Antibody Fv substitutions against a glycosyltransferase 2-like domain-containing protein

The target is the glycosyltransferase 2-like domain-containing protein of Streptococcus oralis.

Target sequence: MFKPNDKDSLISIVIPIYNAEKYLEECLNSIKNQTYKNFEVIMVNDGSKDDSETICKRFSEDDTRFRYFKKENGGVSSARNLGLDNVEGDYITFIDADDWIDENHLELLINSIKKSILIL

Starting Fv, with its heavy chain (HC) and light chain (LC) each numbered sequentially: VH: EVQLLESGGGLVQPGGSLRLSCAASGFTISSYAMSWVRQAPGKGLEWVSAISRVRGSTYYADSVKGRFTISRDNSKNTLYLQMNSLRAEDTAVYYCARKGRRMRGALDLWGRGTLVTVSS VL: QSVLTQPPSVSAAPGQKVTISCSGSSSEINLLYVSWYQQLPGTAPKLLIYDVSKRASGIPDRFSGSKSGTSATLGITGLQTGDEADYYCGTPDRSGTTYVFGGGTKLTVL

Computed backbone of the complex, before any changes:
């Protein structure tokens, strides 16, 4: 039932970012190293005062899957909403800037979704 | 097949109002972010307004903020631009445009435009 | 705020190549998402190139896009008289919620 080419299933990962310089690079690297490759990362800088912007810009310049967006500080909900206004993916998930994910996290997520579609 | 068709343009006095319509055919308007773009006679393109795909959030150029309102009616597959407090500098051909999916902001489908003339 | 600068005009003979530049004023311009639009006289704009270098459906490969530093470039080879048009670059702003166009370039095919 699963199609041989699952590359069309784009996952959008929305990351609200506020003063996250301490953990952000670890978070983004855990996403970059995922076994499932067909993703985009929507990094929304909610008016950070630290080096968060520099980190975001570096990832977006190095990998076109990482997209950087910036707004005046308005809180985590406002940053998530801006992220949702910019997503291109078929599926949307949120990850906190101070967290990280196991290397197969996205693969497990997409396989769970395909399993649900198959039952239909 | 896939088309956008604007209507509602015309001659109006300064301070007046007009409502532009953009009928979409061959695709579902709510599946796309949509924009209005205008072009004054002999001038370049100016982005006016957009409505986002996922949340239906509305955004405006500073030149029209507070006077123009973008909206859509999904049951009629139609985009609208309500233009109030019109000024001479609002004289332009108004285009309806669709933001292409996975094109990161590109406007992949345009209507033929409708002329708005604001004159005493 | 954000400004995209294009030459006002360019010209060349049929069969030749031209390039049209689009320059951002600073780091506030994200050239990673630059698109190019063609507007033939009396018609609506049409998308040629998106994401710097990807051709829209139905666009022949004599149209190309690239970027270097703070500038994006539209290239047109094998010029035809039917290519005579105004050409615009465009990109979203840094919040991704608004859009900016360049001032446009008039291409004349002599």
């Amino acid at each position: 039932m699963f199609k041989p080419n699952d590359k069309d299933s784009l996952i959008s990962i929305v990351i609200p970012i506020y003063n996250a310089e301490k953990y952000l690079e670890e978070c983004l690297n855990s996403i970059k190293n995922q076994t499932y490759k067909n993703f985009e990362v929507i990094m929304v800088n909610d008016g950070s005062k630290d080096d968060s912007e520099t980190i975001c810009k570096r990832f977006s310049e190095d990998d076109t899957r990482f997209r950087y967006f910036k707004k005046e500080n308005g809180g985590v909900s406002s940053a998530r909403n801006l992220g949702l206004d910019n997503v291109e993916g078929d599926y949307i998930t949120f990850i906190d800037a101070d967290d990280w994910i196991d290397e197969n996290h996205l693969e497990l997520l997409i396989n769970s979704i395909k399993k649900s579609i198959l039952i239909l | 097949e896939v088309q956008l068709l604007e209507s509602g343009g015309g001659l109006v006095q300064p301070g007046g109002s007009l409502r532009l319509s953009c009928a979409a055919s061959g695709f579902t308007i709510s599946s796309y972010a949509m924009s209005w773009v205008r072009q004054a006679p002999g001038k370049g393109l100016e982005w006016v307004s957009a409505i986002s795909r996922v949340r239906g959030s509305t955004y405006y150029a500073d030149s029209v903020k507070g006077r123009f309102t973008i909206s859509r009616d999904n049951s009629k597959n139609t985009l609208y631009l309500q233009m109030n407090s019109l000024r001479a500098e609002d004289t332009a051909v108004y285009y309806c445009a669709r933001k292409g999916r996975r094109m990161r902001g590109a406007l992949d489908l345009w209507g033929r435009g409708t002329l708005v003339t604001v004159s005493s | 705020q954000s400004v995209l600068t294009q030459p006002p005009s360019v010209s060349a003979a049929p069969g030749q190549k031209v390039t049209i530049s689009c320059s951002g004023s600073s780091s506030e311009i994200n050239l990673l998402y630059v698109s190019w639009y063609q507007q033939l006289p009396g018609t609506a704009p049409k998308l040629l190139i998106y994401d710097v270098s990807k051709r829209a459906s139905g666009i022949p490969d004599r149209f190309s896009g690239s970027k270097s530093g703070t500038s994006a470039t539209l290239g047109i080879t094998g010029l035809q008289t039917g290519d005579e048009a105004d050409y615009y670059c465009g990109t979203p702003d840094r919040s991704g919620t608004t859009y900016v166009f360049g001032g446009g370039t008039k291409l004349t095919v002599l």

All structures and outcomes here are computed predictions, and none has been checked by experiment.

Mutant 1. LC R94S, when placed in the starting sequence, leaves predicted binding where it was. This CDR-L3 residue makes a backbone-to-backbone hydrogen bond with target K70. Serine keeps that bond and also rests against K70. A main-chain contact needs no particular side chain, which probably explains the tolerance. The starting design remains the parent sequence.

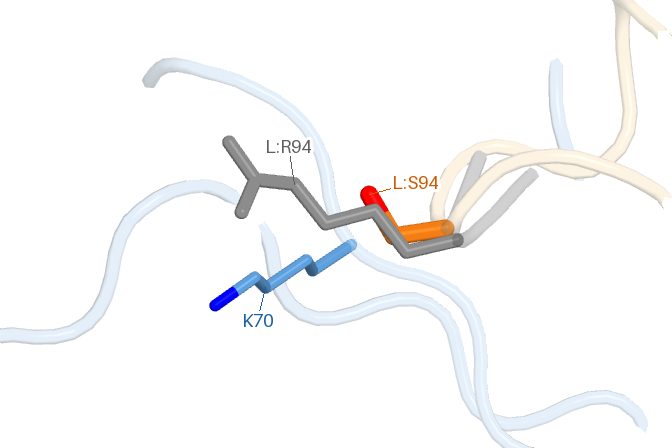
LC R94S beside target K70, with the old side chain in gray, the new one in orange and the target in blue. Here and below, any dashes link polar atoms that lie close in one sampled model; the text counts only contacts that most of the models share.

Mutant 2. This Fv carries HC S52G + LC T97S and is predicted to underperform the parent sequence. HC S52, in CDR-H2, lies against target D85 and hydrogen bonds to it, whereas glycine holds no stable contact. The bonds from HC R55 to the target N81 backbone and from HC R102 to the target D8 backbone also disappear. LC 97, in CDR-L3, only grazes target L82 as either threonine or serine. The glycine seems the likelier cause, though the pair does not isolate it. Neither substitution is kept.

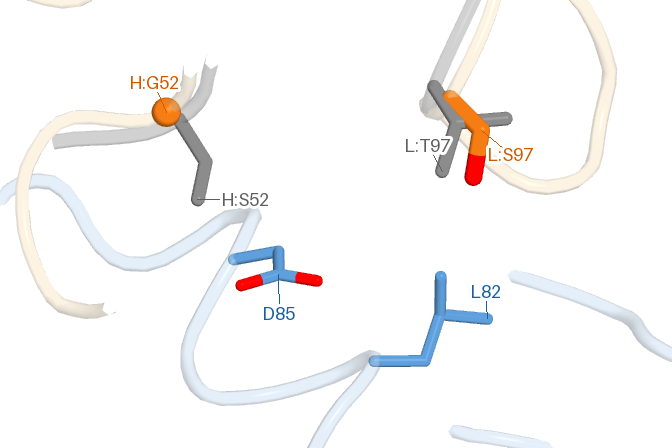
HC S52G + LC T97S with target L82 and D85.

Mutant 3. The binder receives HC S52A + HC Y59F, and the predicted outcome for binding is no real change. Both CDR-H2 residues lose their hydroxyls, and with them their hydrogen bonds to target D85, yet both stay in contact with it. HC R55 loses its bond to the target N81 backbone, while LC L32 settles against target S60. The hydroxyls appear dispensable here, perhaps because HC R55 and HC S57 still give the aspartate polar partners. The parent sequence stands.

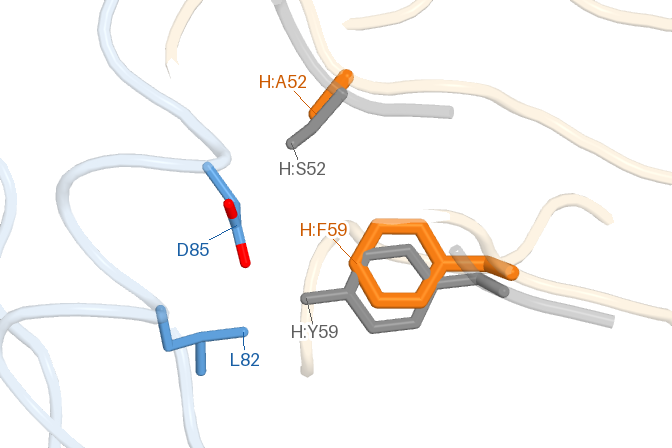
HC S52A + HC Y59F with target L82 and D85.

Mutant 4. As for HC R102L, the binder is expected to bind about as well as before. In CDR-H3, the arginine forms a salt bridge with target D90 and a hydrogen bond to the target D8 backbone. Leucine loses both, but retains the contact with target L10 and the main-chain bond to target E88. Neighboring HC R101 takes over the salt bridge to D90, which may soften the loss. The substitution is not carried forward.

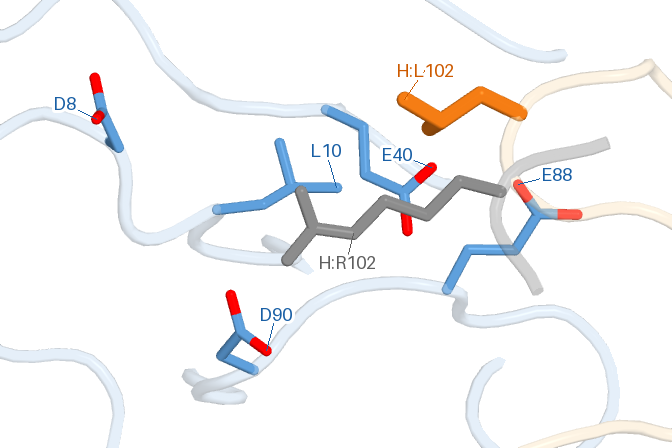
HC R102L among target D8, L10, E88 and D90.

Mutant 5. The modeled complex suggests that HC R102H, versus the parent sequence, does not appreciably change binding. Histidine gives up target D8, L10 and D90, keeps the main-chain bond to target E88 and now leans on that residue. LC L32 gains contact with target S60. No replacement salt bridge appears, so this parent seems able to do without the link to D90. Arginine stays.

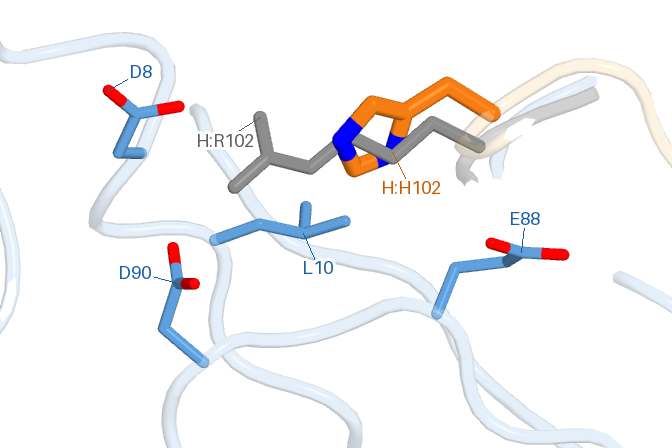
HC R102H among target D8, L10, E88 and D90.

Mutant 6. HC G105R, when placed in the parent sequence, shifts predicted binding unfavorably. The CDR-H3 glycine has no lasting target contact. Arginine hydrogen bonds to target N86 and the target D85 backbone, the main chain of HC 103 to 105 bonds to target E88, and HC R101 pairs with target D90. However, the new positive charge sits near target R67. That repulsion, or the loss of glycine's conformational freedom, may outweigh the added bonds. The substitution is dropped.

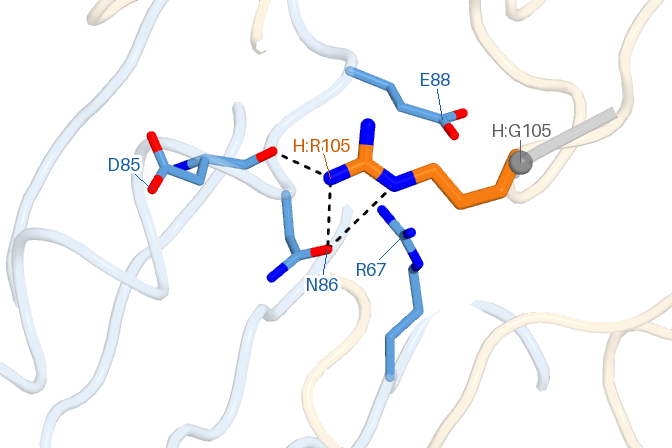
HC G105R with target R67, D85, N86 and E88.

Mutant 7. Here the binder carries HC R55K + LC G96A, and it falls short of the parent sequence in computed binding. HC R55, in CDR-H2, lies along target N81 and L84, bonds to the N81 backbone and forms a salt bridge with target D85. Lysine contacts only D85, bonding through its own backbone with no salt bridge. In CDR-L3, the alanine meets target F69 more fully than glycine does, but adjacent LC S95 loses its bond to target N86. HC Y59 also eases off D85, and HC R102 trades its bond to target D8 for more contact with target E88. Charge alone does not seem to reproduce arginine's contacts, although either substitution could cause the decline. Neither is retained.

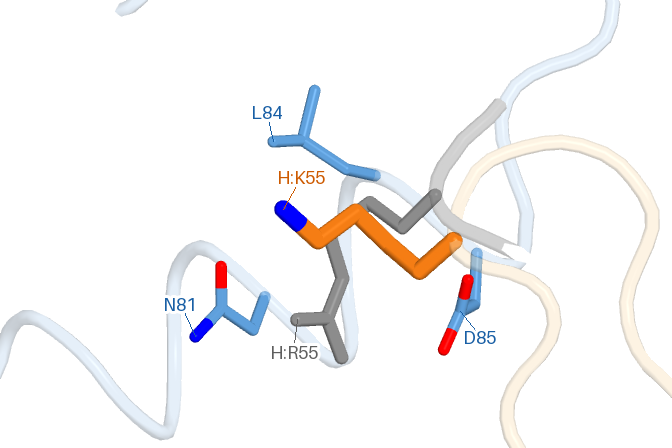
HC R55K with target N81, L84 and D85.

Mutant 8. The change is HC R101H + LC S95H, and modeled binding comes out about the same. HC 101, in CDR-H3, only skims the target around E88 with either side chain. In CDR-L3, histidine preserves the serine's main-chain bond to target N86 and adds contact with target K71 and L82. There is evidently room for a ring at LC 95, but the pair brings no net benefit and the parent sequence is unchanged.

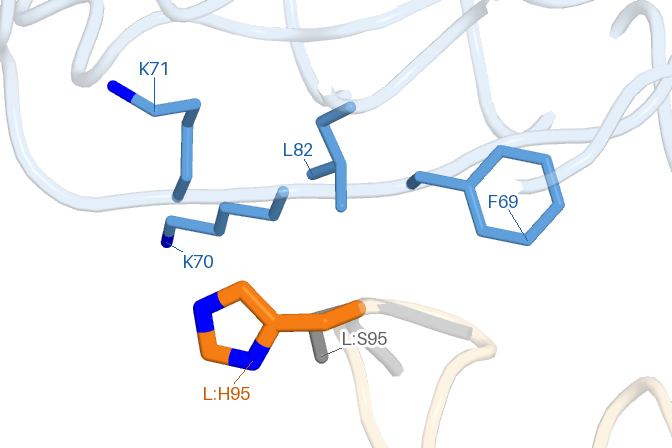
LC S95H with target F69, K70, K71 and L82.

Mutant 9. With HC S52N + HC G105R, the binder ends up with weaker predicted binding. Asparagine loses the serine's hydrogen bond and scarcely reaches target D85. HC R105 again bonds to target N86 and the D85 backbone while sitting close to target R67. LC Y33 gains a bond to the target Y68 backbone, and LC S95 meets target L82. Since HC G105R is unfavorable alone, it may account for the result, leaving the asparagine's effect uncertain. Both are discarded.

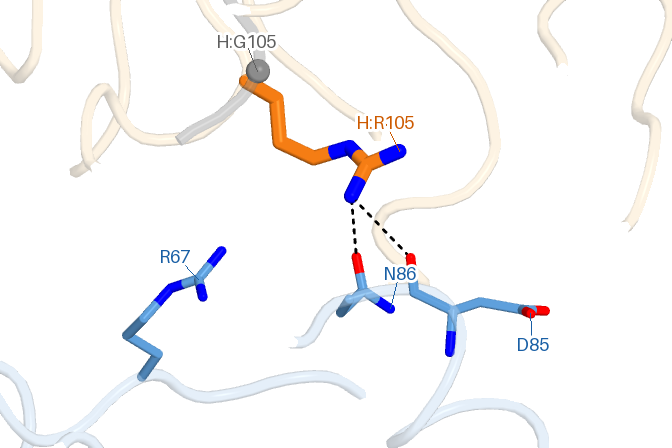
HC G105R with target R67, D85 and N86.

Mutant 10. The modeled complex suggests that HC R55H loosens binding relative to the parent sequence. Histidine still touches target L84, but the salt bridge to target D85 and the contacts with target N81 are gone. Taken with the lysine in mutant 7, this suggests that the site favors arginine's long reach and broad guanidinium group, which can serve a carboxylate and a backbone carbonyl together. HC R55 stays.

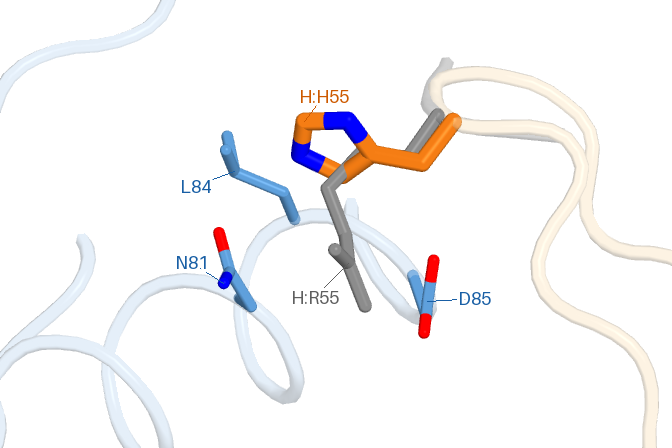
HC R55H with target N81, L84 and D85.

Mutant 11. LC L32F + LC G96T, when placed in the parent sequence, makes predicted binding far worse. In CDR-L1, the leucine brushes target S60, whereas phenylalanine lies against target E61. Threonine at LC 96 only grazes target F69, and LC S95 loses its bond to target N86. New CDR-H3 links to target E88 and D90 do not compensate. Both mutants that replace LC G96 lose the N86 bond, hinting that glycine supports the loop's shape, but neither isolates it and the contacts do not explain so large a drop. The pair is rejected.

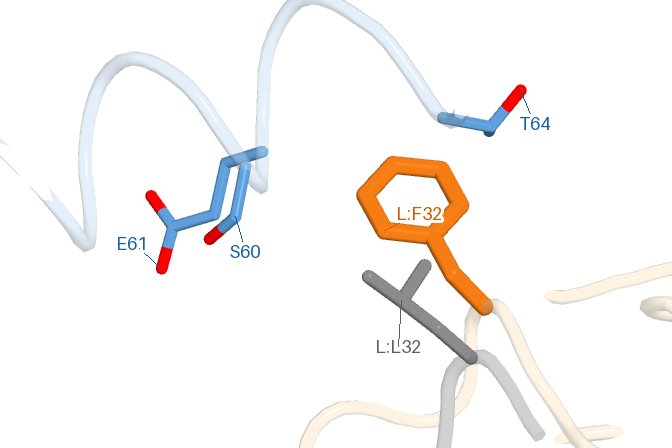
LC L32F with target S60, E61 and T64.

Mutant 12. This Fv carries HC G100I and is computed to bind less well than the parent sequence. Glycine and isoleucine alike make only glancing contact with target E88, so the contacts offer no explanation. A bulky, branched residue may strain CDR-H3 here. The glycine is retained.

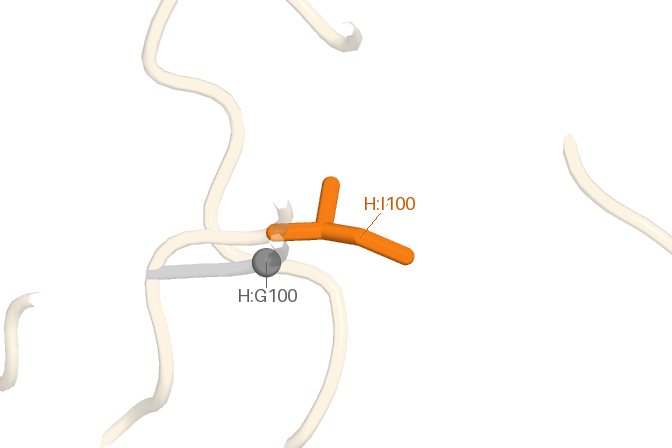
HC G100I, with no target residue near enough to be drawn.

Mutant 13. The binder receives HC V54I + HC K99E, and the predicted outcome is an improvement in binding. In CDR-H2, isoleucine keeps valine's light contact with target L84 and V87 and extends it to target I92, all hydrophobic residues. In CDR-H3, HC K99 has no stable target contact, while the glutamate sits near target E88, nominally a repulsive pairing.

The surrounding contacts reorganize, however. The backbones of HC M103 and HC R104 now bond to target E88, and HC R104 adds a salt bridge to it. HC R102 loses its bonds to target D8 and E88, and LC S95 its bond to target N86. Similar backbone bonds arise in mutants 6 and 11 without a net gain, so the salt bridge may be what matters, though neither substitution can be credited alone. This mutant becomes the parent sequence.

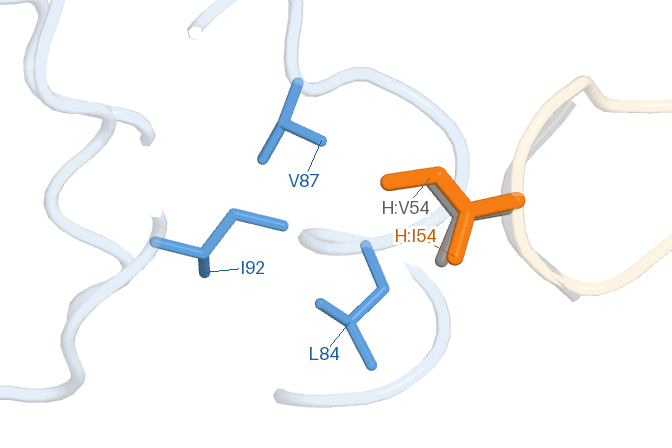
HC V54I with target L84, V87 and I92.

Mutant 14. As for HC R102L in the new parent sequence, the binder is predicted to bind worse. Leucine gives up the arginine's contact with target L10 and its salt bridge to target D90, instead touching target E88 and bonding to it through the main chain. The same substitution is neutral in mutant 4, and histidine sheds L10 and D90 harmlessly in mutant 5. The reorganized loop may therefore depend on this arginine more than the original loop does. HC R102 stays.

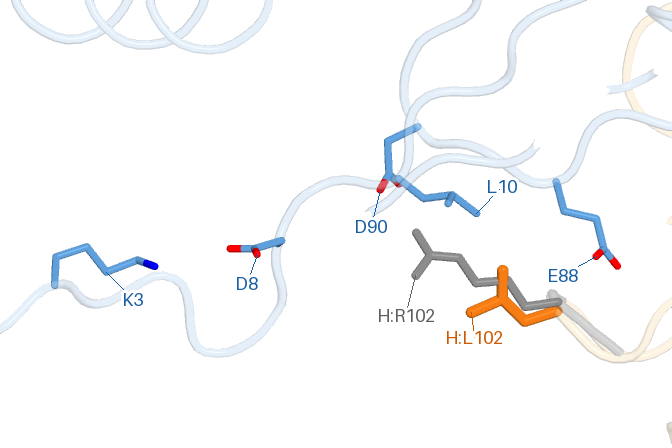
HC R102L among target K3, D8, L10, E88 and D90.

Mutant 15. The modeled complex suggests that HC R101Y leaves binding about level with the parent sequence. The arginine just brushes target E88 and G89, while tyrosine hydrogen bonds to target D90. A bond at the rim of an interface competes with water, which may be why it adds little. The substitution is not adopted.

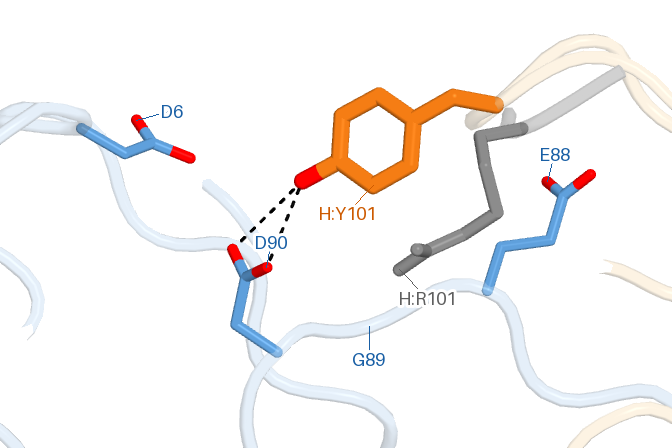
HC R101Y with target D6, E88, G89 and D90.

Mutant 16. HC R104L, when placed in the parent sequence, causes a large loss in predicted binding. This CDR-H3 arginine bonds to the target T64 backbone, lies against target R67 despite their like charges, and holds target E88 by a salt bridge and a main-chain bond. Leucine keeps only the R67 contact. The Fv shifts on the target, HC M103 loses its bond to E88, and HC Y59 and LC R94 no longer rest against target D85 and K70, respectively. The arginine's polar links appear to anchor the whole arrangement, and it is retained.

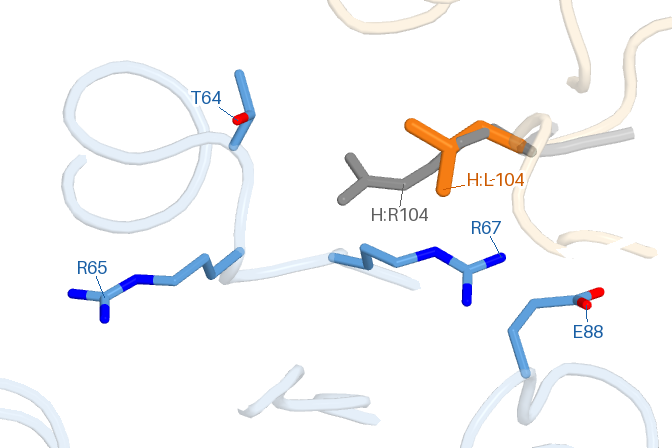
HC R104L with target T64, R65, R67 and E88.

Mutant 17. Here the binder carries HC S52K, and it outperforms the parent sequence in predicted binding. Lysine loses the serine's hydrogen bond to target D85 but remains against that residue. The main-chain bond to target N86 passes from LC G96 to LC S95. A positive side chain beside the aspartate plausibly helps, although no salt bridge is seen. Together with the glycine, alanine and asparagine mutants, this suggests that close contact with D85 matters more here than a hydroxyl. The substitution is kept.

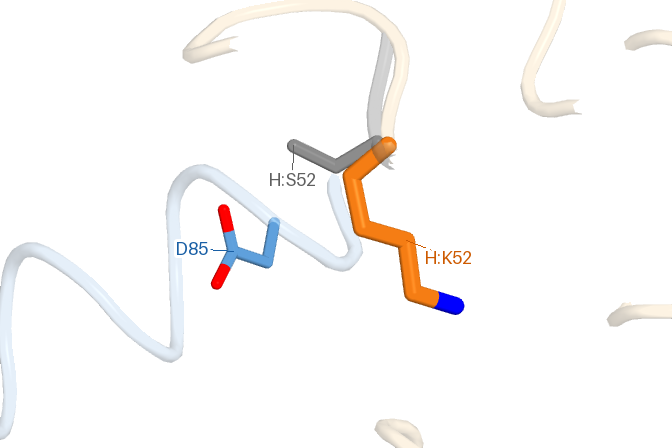
HC S52K beside target D85.

The best design is the starting Fv with HC S52K + HC V54I + HC K99E. It is predicted to bind far better than the start, and its interface is modeled with confidence.

Final sequence: VH: EVQLLESGGGLVQPGGSLRLSCAASGFTISSYAMSWVRQAPGKGLEWVSAIKRIRGSTYYADSVKGRFTISRDNSKNTLYLQMNSLRAEDTAVYYCAREGRRMRGALDLWGRGTLVTVSS VL: QSVLTQPPSVSAAPGQKVTISCSGSSSEINLLYVSWYQQLPGTAPKLLIYDVSKRASGIPDRFSGSKSGTSATLGITGLQTGDEADYYCGTPDRSGTTYVFGGGTKLTVL

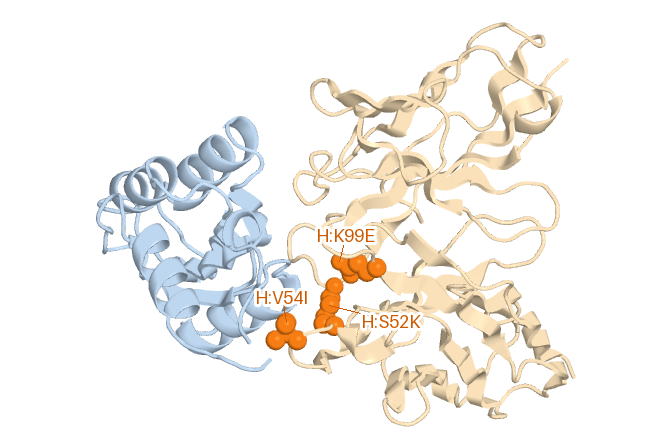
The whole final complex, with the target in pale blue, the binder in pale orange and the side chains of HC S52K + HC V54I + HC K99E as orange spheres.

The predictions favor a binder that meets the target's acidic D85, E88 and D90 with long, basic side chains from the heavy chain. In CDR-H3, they favor arginine at HC 104 to span target T64 and E88 and, in the improved loop, arginine at HC 102 for target L10 and D90. In CDR-H2, they favor arginine at HC 55 and lysine at HC 52 around target D85. Isoleucine at HC 54 and glutamate at HC 99 are supported as a pair. LC 94 and LC 95 bond to target K70 and N86 through their backbones and, like peripheral HC 101, tolerate the replacements tried.

The predictions disfavor shortening the anchoring arginines and placing arginine at HC 105, near target R67. They also disfavor bulk at HC G100 and, on the evidence of paired substitutions only, glycine at HC 52 or larger residues at LC 32 and LC 96. Added contacts alone do not ensure better predicted binding, and a substitution that is harmless in one parent sequence can be costly in the next.